Engineer: The target is a response regulator from an Acidobacteriota bacterium, possibly just one domain of it: MARRQETLLCIDDNQSSLNICKIILEDFGYKVLTASSAREGLEIFASHVIDAVILDYQMPEMNGELVAAEMRRTKPRVPILMLSGWVSLPESALQLVDEYVAKGDPVEFMLLAVQQVLSRGKKRKPVRAVTQSRVASYDSEARIV

The starting binder is: SEEEEYERIRDRLIELVENATPEEVEEFVRESVAEMMRRGQRKYAMLLLLGLHMQDPKYADFILRVLAAM

Structure prediction before any mutation:
Amino acid sequence: MARRQETLLCIDDNQSSLNICKIILEDFGYKVLTASSAREGLEIFASHVIDAVILDYQMPEMNGELVAAEMRRTKPRVPILMLSGWVSLPESALQLVDEYVAKGDPVEFMLLAVQQVLSRGKKRKPVRAVTQSRVASYDSEARIV
Amino acid sequence: SEEEEYERIRDRLIELVENATPEEVEEFVRESVAEMMRRGQRKYAMLLLLGLHMQDPKYADFILRVLAAM
Repeated sequence: MARRQETLLCIDDNQSSLNICKIILEDFGYKVLTASSAREGLEIFASHVIDAVILDYQMPEMNGELVAAEMRRTKPRVPILMLSGWVSLPESALQLVDEYVAKGDPVEFMLLAVQQVLSRGKKRKPVRAVTQSRVASYDSEARIV
Repeated sequence: SEEEEYERIRDRLIELVENATPEEVEEFVRESVAEMMRRGQRKYAMLLLLGLHMQDPKYADFILRVLAAM
């Protein structure tokens, strides 16, 4: 039986960024929905089955922290990956998200972070801990290969 | 290995984005992506473009043009 294609919701006020993320993440096998505003993002989030959210922190009318808070309030099990530019995330934002990727991180961490948040959503979400060093110890279950 | 070669290209790109002109960055990326595509390394080409986007958003239109040509 083929596995269900995971649906990612990308929220960013920059249309070119959304187009790039959609094209590339779909090439990696995901279904990608895009939203160019916080309001549109919350509407899609409420009306679709979303496996993970990729959320830009810096948006003009409602920053990513406020969007994450609303999503956590309404569907607390949907994992959130926040994208940060050069701006350090405040502690309040870090407490709301499951992973974050900052400028300067190797790009592989972005794809690994996506895989990690999706895995936690399926199995049970660990609280905001980033334990990337433990990812190397995989079980011999058939699903890992 | 292919992964080690990709990592060298990625690290070179990070350096170029910080130290070279936009035209030099774009030429390097275009050449690197073309070579990766010739080698059947589409996933590495996508990773390289995504990494550029994450590092510096001013290349967004360039990245979209490269993606359209792939």

Analyst: Every structure and binding effect discussed here is computed, and none is measured.

Engineer: The first trial changes binder aspartate 61 to threonine and isoleucine 63 to tyrosine, both in helix 4. Asp61 grazes the target's Ser16, and Ile63 rests on its Ile20. Is the association less stable?

Analyst: Yes, it is predicted to be far less stable, so the starting design remains the parent. No reliable bound structure emerges. Tyrosine may be too bulky beside the target's Ile20, but the two changes cannot be separated.

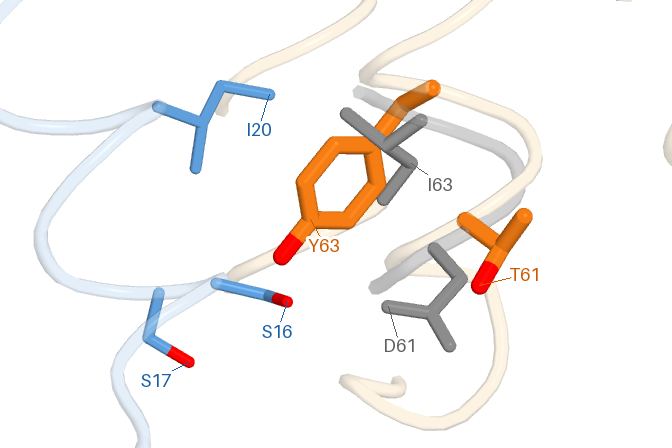
Isoleucine 63 to tyrosine and aspartate 61 to threonine near Ser16, Ser17 and Ile20, with old side chains gray, new ones orange and target residues blue. In every panel, a dashed line is a polar contact in that particular model; a bond that most other predictions lack is treated as absent in the text.

Engineer: In helix 3, take arginine 42 to asparagine and methionine 54 to tyrosine. Arg42 forms a salt bridge with the target's Asp27, and Met54 contacts its Leu83. True or false: this variant binds less tightly than the parent.

Analyst: True, in the prediction. Tyr54 touches the target's Leu83 and Met110, but Asn42 has no lasting contact. The lost charge pair is a plausible cause, though this trial doesn't isolate it.

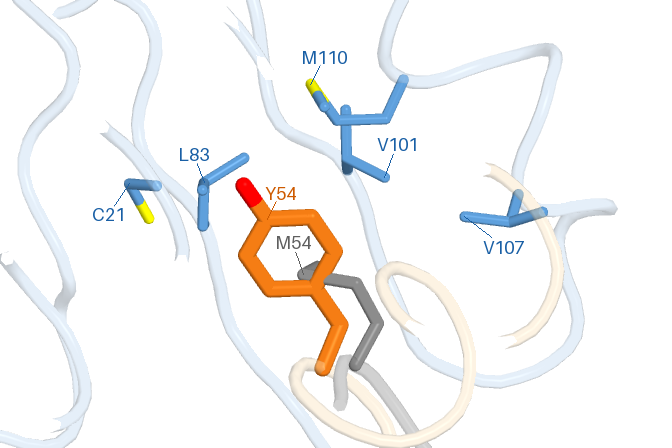
Methionine 54 to tyrosine, with target residues including Leu83, Val107 and Met110.

Engineer: Following arginine 42 to alanine alone, at that same Asp27 contact, how does the binder compare?

Analyst: It is predicted to bind worse than the parent. Alanine also loses touch with the target. Both replacements are short and neutral, suggesting that arginine's reach and charge matter here.

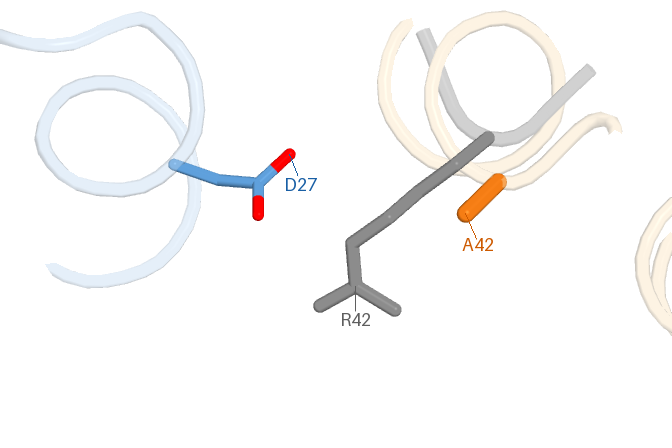
Arginine 42 to alanine, with the target's Asp27.

Engineer: Tyr6, in binder helix 1, hydrogen-bonds to the target's Glu108. Briefly: tyrosine 6 to phenylalanine and binding?

Analyst: The change improves predicted binding, and this variant becomes the parent. Phe6 lies against the target's Val107 and Glu108, while binder Leu47 trades contact with Phe28 for Glu108. Nonpolar packing probably repays more than the hydroxyl's hydrogen bond did.

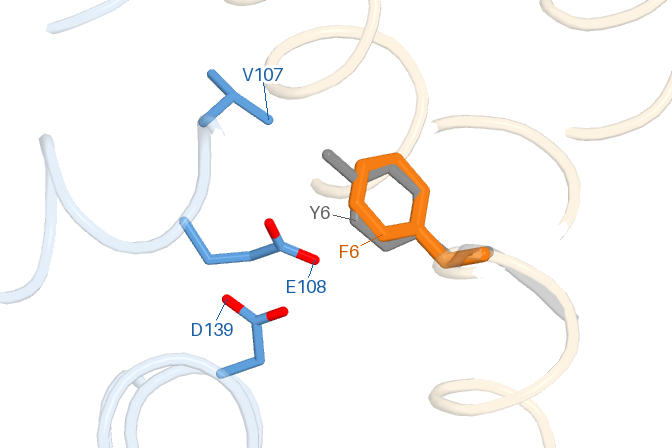
Tyrosine 6 to phenylalanine near target Val107, Glu108 and Asp139, with the old binder laid onto the new pose.

Engineer: Tyr44, in helix 3, touches Ile144 near the end of the target chain. Does tyrosine 44 to phenylalanine make the association less stable?

Analyst: No, computed stability is about the same, and the parent stays. Phe44 keeps no consistent contact, and binder Leu47 switches back from the target's Glu108 to Phe28. The Ile144 contact seems dispensable.

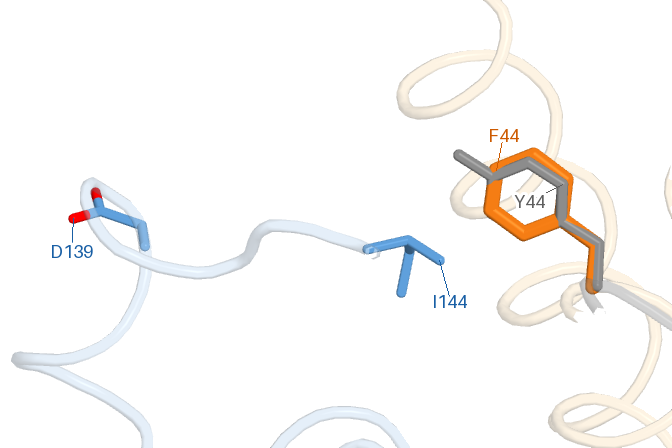
Tyrosine 44 to phenylalanine, with target Asp139 and Ile144.

Engineer: Now leucine 50 to isoleucine and alanine 60 to lysine. Leu50, in helix 3, meets the target's Ile24, Val107 and Met110; Ala60, in helix 4, brushes its Ser16 and Ile20. True or false: binding is weaker.

Analyst: True, it is predicted to be much weaker, with no dependable pose. Isoleucine branches closer to the backbone and may fit poorly, or lysine may crowd the space alanine occupied. Either could be responsible.

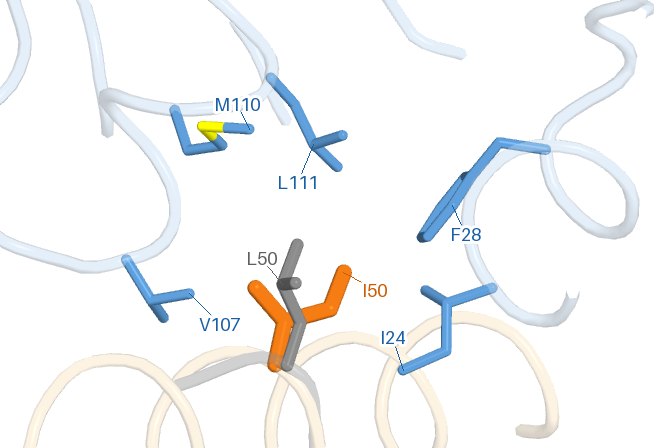
Leucine 50 to isoleucine near target Ile24, Val107 and Met110, with the variant laid onto the parent's pose.

Engineer: Leu47, in helix 3, sits against the target's Val107, Glu108 and Leu111. How does leucine 47 to tryptophan compare with the parent?

Analyst: Its modelled binding is far worse. Trp47 reaches the target's Phe28 and keeps Glu108 and Leu111, but loses Val107. The large, rigid ring probably fits this hydrophobic patch badly.

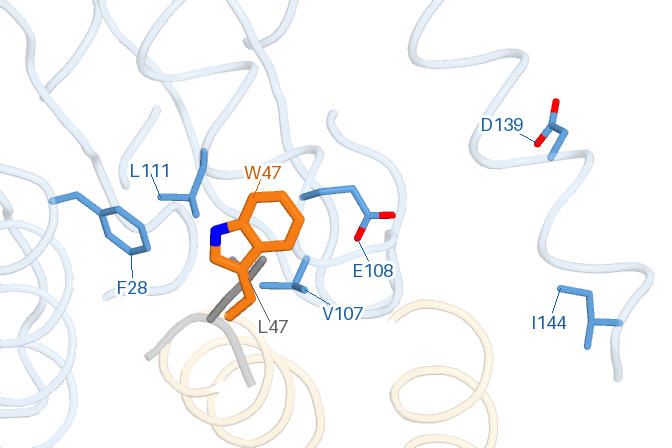
Leucine 47 to tryptophan, with target residues including Phe28, Val107, Glu108 and Leu111.

Engineer: Lys43, in helix 3, makes a salt bridge and a backbone hydrogen bond with the target's Asp27, and touches its Phe28 and Val145. What does lysine 43 to asparagine do to binding?

Analyst: It has essentially no predicted effect, so Lys43 stays. Asn43 retains only the Phe28 contact. Perhaps binder Arg42 already satisfies the target's Asp27, leaving little for another positive charge to add.

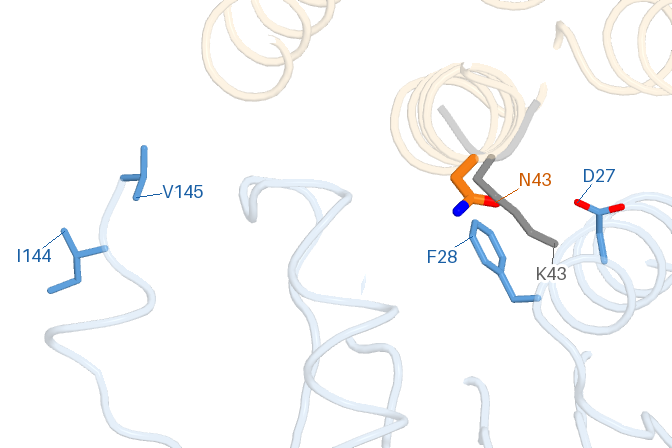
Lysine 43 to asparagine, with target Asp27, Phe28, Ile144 and Val145.

Engineer: Take glutamate 7 to arginine with leucine 47 to methionine. Glu7, in helix 1, lies near the target's like-charged Glu108, and Leu47 contacts its Val107, Glu108 and Leu111. Is the association less stable?

Analyst: No, it is predicted to be more stable, and both changes enter the parent. Met47 keeps those contacts and adds the target's Phe28, while Arg7 only skims Glu108. Flexible methionine may fill the patch better, and removing glutamate may relieve repulsion. Neither can take the credit alone.

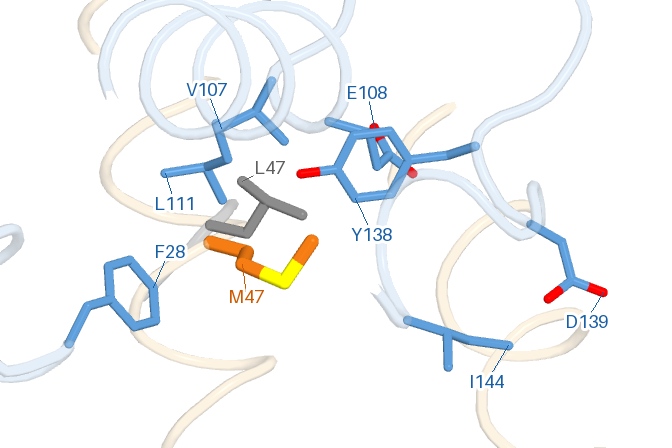
Leucine 47 to methionine, with target residues including Phe28, Val107, Glu108 and Leu111.

Engineer: Leu64, in helix 4, covers the target's Ser16, Asn19 and Ile20. True or false: leucine 64 to valine binds less tightly than the parent.

Analyst: True, by the prediction. Val64 touches only Ile20. It is still hydrophobic, but apparently too short to span this stretch of target helix.

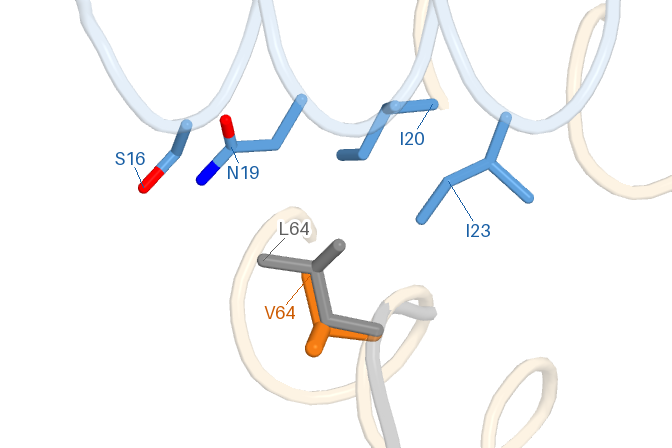
Leucine 64 to valine, with target Ser16, Asn19, Ile20 and Ile23.

Engineer: Gln55, in helix 3, grazes the target's Trp86 and Lys103. Following glutamine 55 to alanine, how does the binder compare?

Analyst: It is expected to bind comparably, and the parent is unchanged. Ala55 skims the same residues, and binder Arg10 picks up the target's Pro106. Glutamine's side chain seems to contribute little.

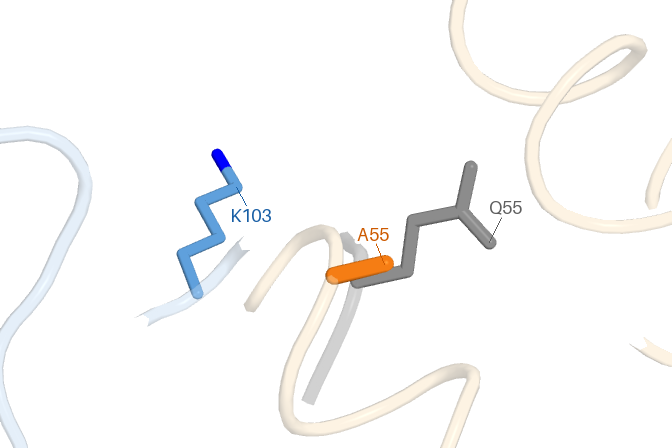
Glutamine 55 to alanine, with the target's Lys103.

Engineer: Arg7 brushes the target's Glu108, and Leu67, in helix 4, rests on its Ile23 and Ile24. Briefly: arginine 7 to leucine plus leucine 67 to arginine?

Analyst: Together they greatly impair predicted binding. Leu7 still just skims Glu108. Arg67 keeps Ile23 and gains a salt bridge to the target's Asp27, but loses Ile24. Binder Arg10, Arg42 and Leu64 also give up packing against Glu108, Asp27 and Ser16, respectively. I suspect a charged group suits the isoleucines poorly, though the change at 7 could contribute.

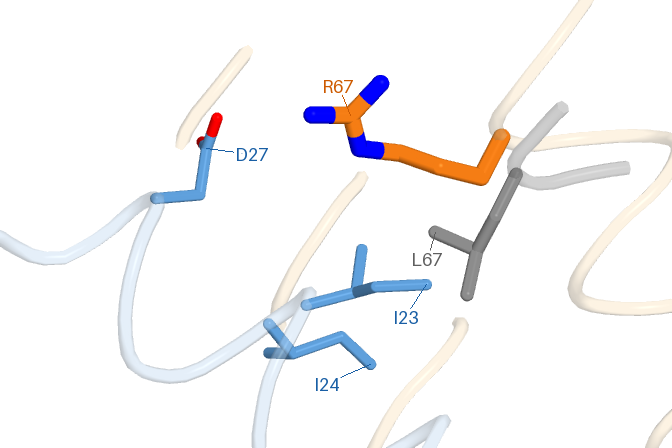
Leucine 67 to arginine, with target Ile23, Ile24 and Asp27.

Engineer: In this parent, Met54 lies against the target's Lys103 and Met110. Does methionine 54 to glutamate make the association less stable?

Analyst: Yes, far less stable in the model. Glu54 makes no lasting contact, even with the target's Lys103 nearby. A carboxylate is costly to take out of water, and it probably cannot replace methionine's nonpolar packing.

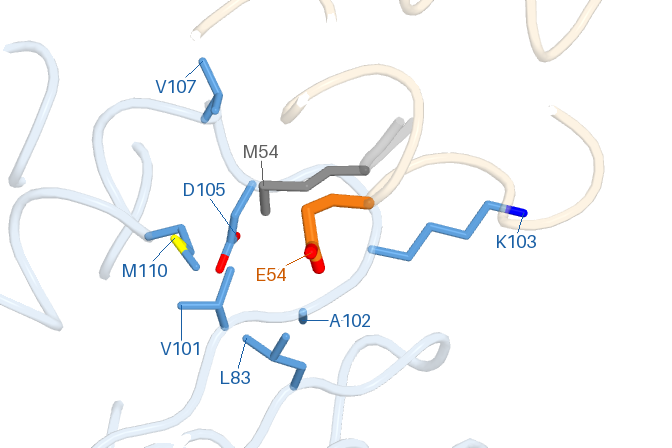
Methionine 54 to glutamate, with target residues including Leu83, Lys103, Val107 and Met110.

Engineer: In helix 1, take arginine 7 to serine and arginine 10 to tyrosine. Arg7 is at the fringe of the target's Glu108, while Arg10 forms a salt bridge with it. True or false: this binds less tightly.

Analyst: False; predicted binding is roughly equal, and both arginines stay. Ser7 has no regular contact. Tyr10 lies on the target's Pro106 and Val107 and hydrogen-bonds to the Val107 backbone, while binder Arg42 loses its packing against Asp27. Tyrosine's new contacts may offset the lost salt bridge at Glu108.

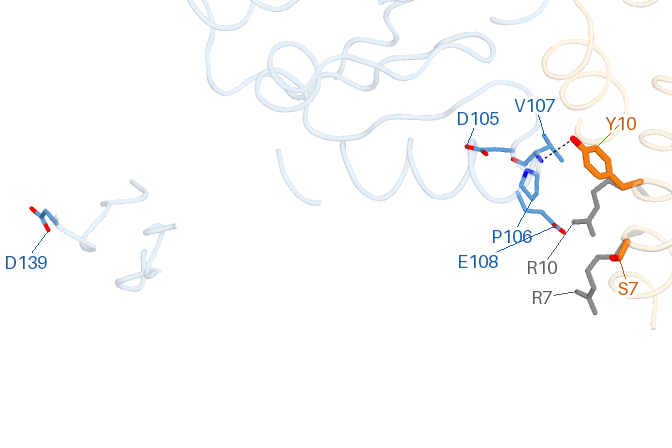
Arginine 10 to tyrosine and arginine 7 to serine, with target residues including Pro106, Val107 and Glu108.

Engineer: Back to Leu67, on the target's Ile23 and Ile24. How does leucine 67 to glutamine alone compare?

Analyst: It is predicted to bind far worse than the parent. Like arginine, Gln67 keeps Ile23 and loses Ile24. This single change suggests that the position needs a hydrophobic side chain reaching both.

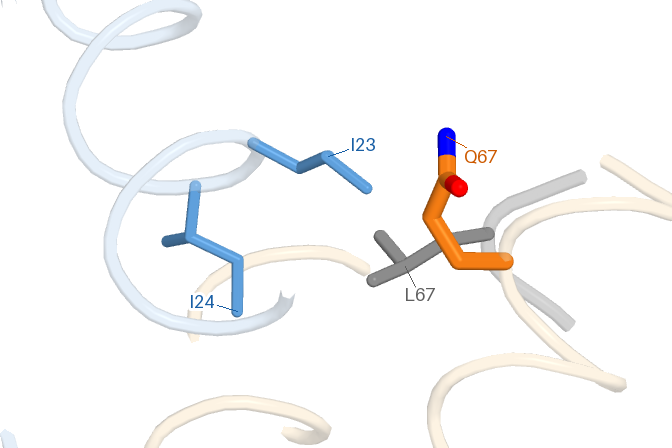
Leucine 67 to glutamine, with target Ile23 and Ile24.

Engineer: Gly51, in helix 3, only just meets the target's Val107. Briefly: glycine 51 to tyrosine and binding?

Analyst: It sharply impairs computed binding. Tyr51 contacts the target's Pro106 and Val107, so the contacts alone don't explain this. Glycine may allow a close approach that a ring obstructs.

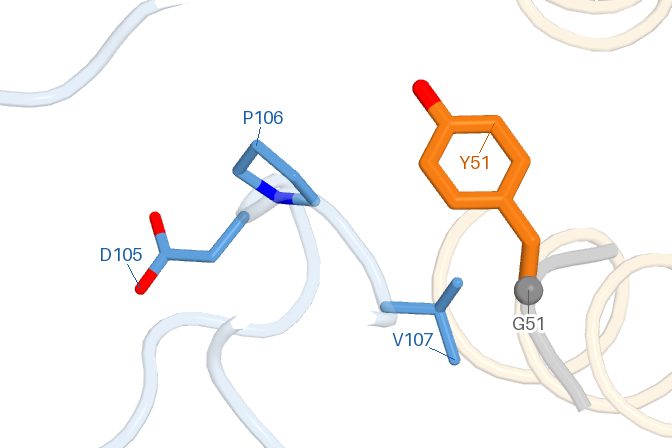
Glycine 51 to tyrosine, with target Asp105, Pro106 and Val107.

Engineer: Glu3, in helix 1, has no consistent contact with the target. Does glutamate 3 to serine make the association less stable?

Analyst: No, predicted stability is about the same, and the parent stays. Ser3 makes no lasting contact either, so the position probably lies outside the interface.

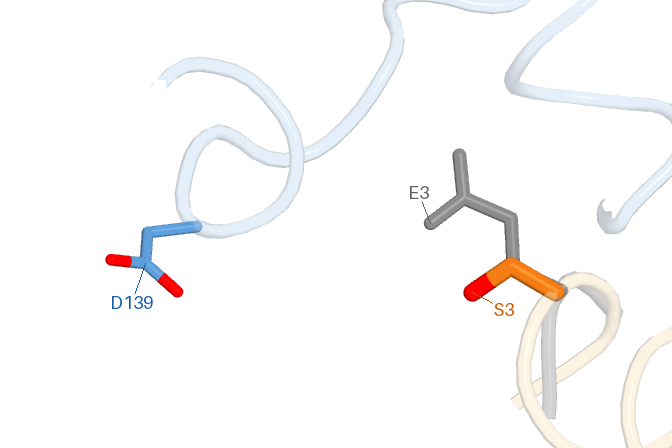
Glutamate 3 to serine, with the target's Asp139.

Engineer: Which design is best overall?

Analyst: The one carrying tyrosine 6 to phenylalanine, glutamate 7 to arginine and leucine 47 to methionine. It has a confidently modelled interface and is predicted to bind far better than the start: SEEEEFRRIRDRLIELVENATPEEVEEFVRESVAEMMRRGQRKYAMMLLLGLHMQDPKYADFILRVLAAM

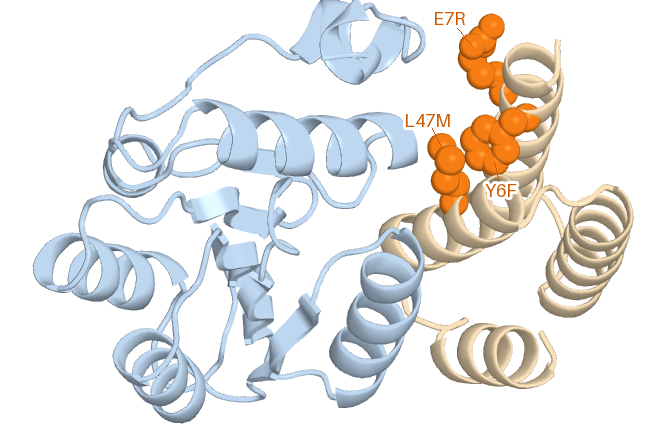
The whole final complex, with the target pale blue, the binder pale orange and side chains that differ from the start as orange spheres.

Engineer: What does this target want from a binder?

Analyst: The predictions favor well-fitted hydrophobic side chains. From helix 3, Met46, Met47, Leu50 and Met54 cover the target's Ile24, Phe28, Val107, Met110 and Leu111. From helix 4, Ile63, Leu64 and Leu67 cover its Ile20, Ile23 and Ile24. Phe6 adds a nonpolar ring against the target's Val107. Binder His53 hydrogen-bonds to Ser17, though neither it nor Met46 is varied here.

Among charges, they favor Arg42 paired with the target's Asp27. Near its Glu108, replacing binder Glu7 may help, though that gain comes together with Met47. Position 10 accepts tyrosine alongside Ser7, and positions 3, 43, 44 and 55 tolerate the changes tried.

They disfavor large rings at 47 and 51, a shorter side chain at 64, glutamate at 54 and polar residues at 67. An added contact or salt bridge is not expected to make up for a poor fit on the hydrophobic surface.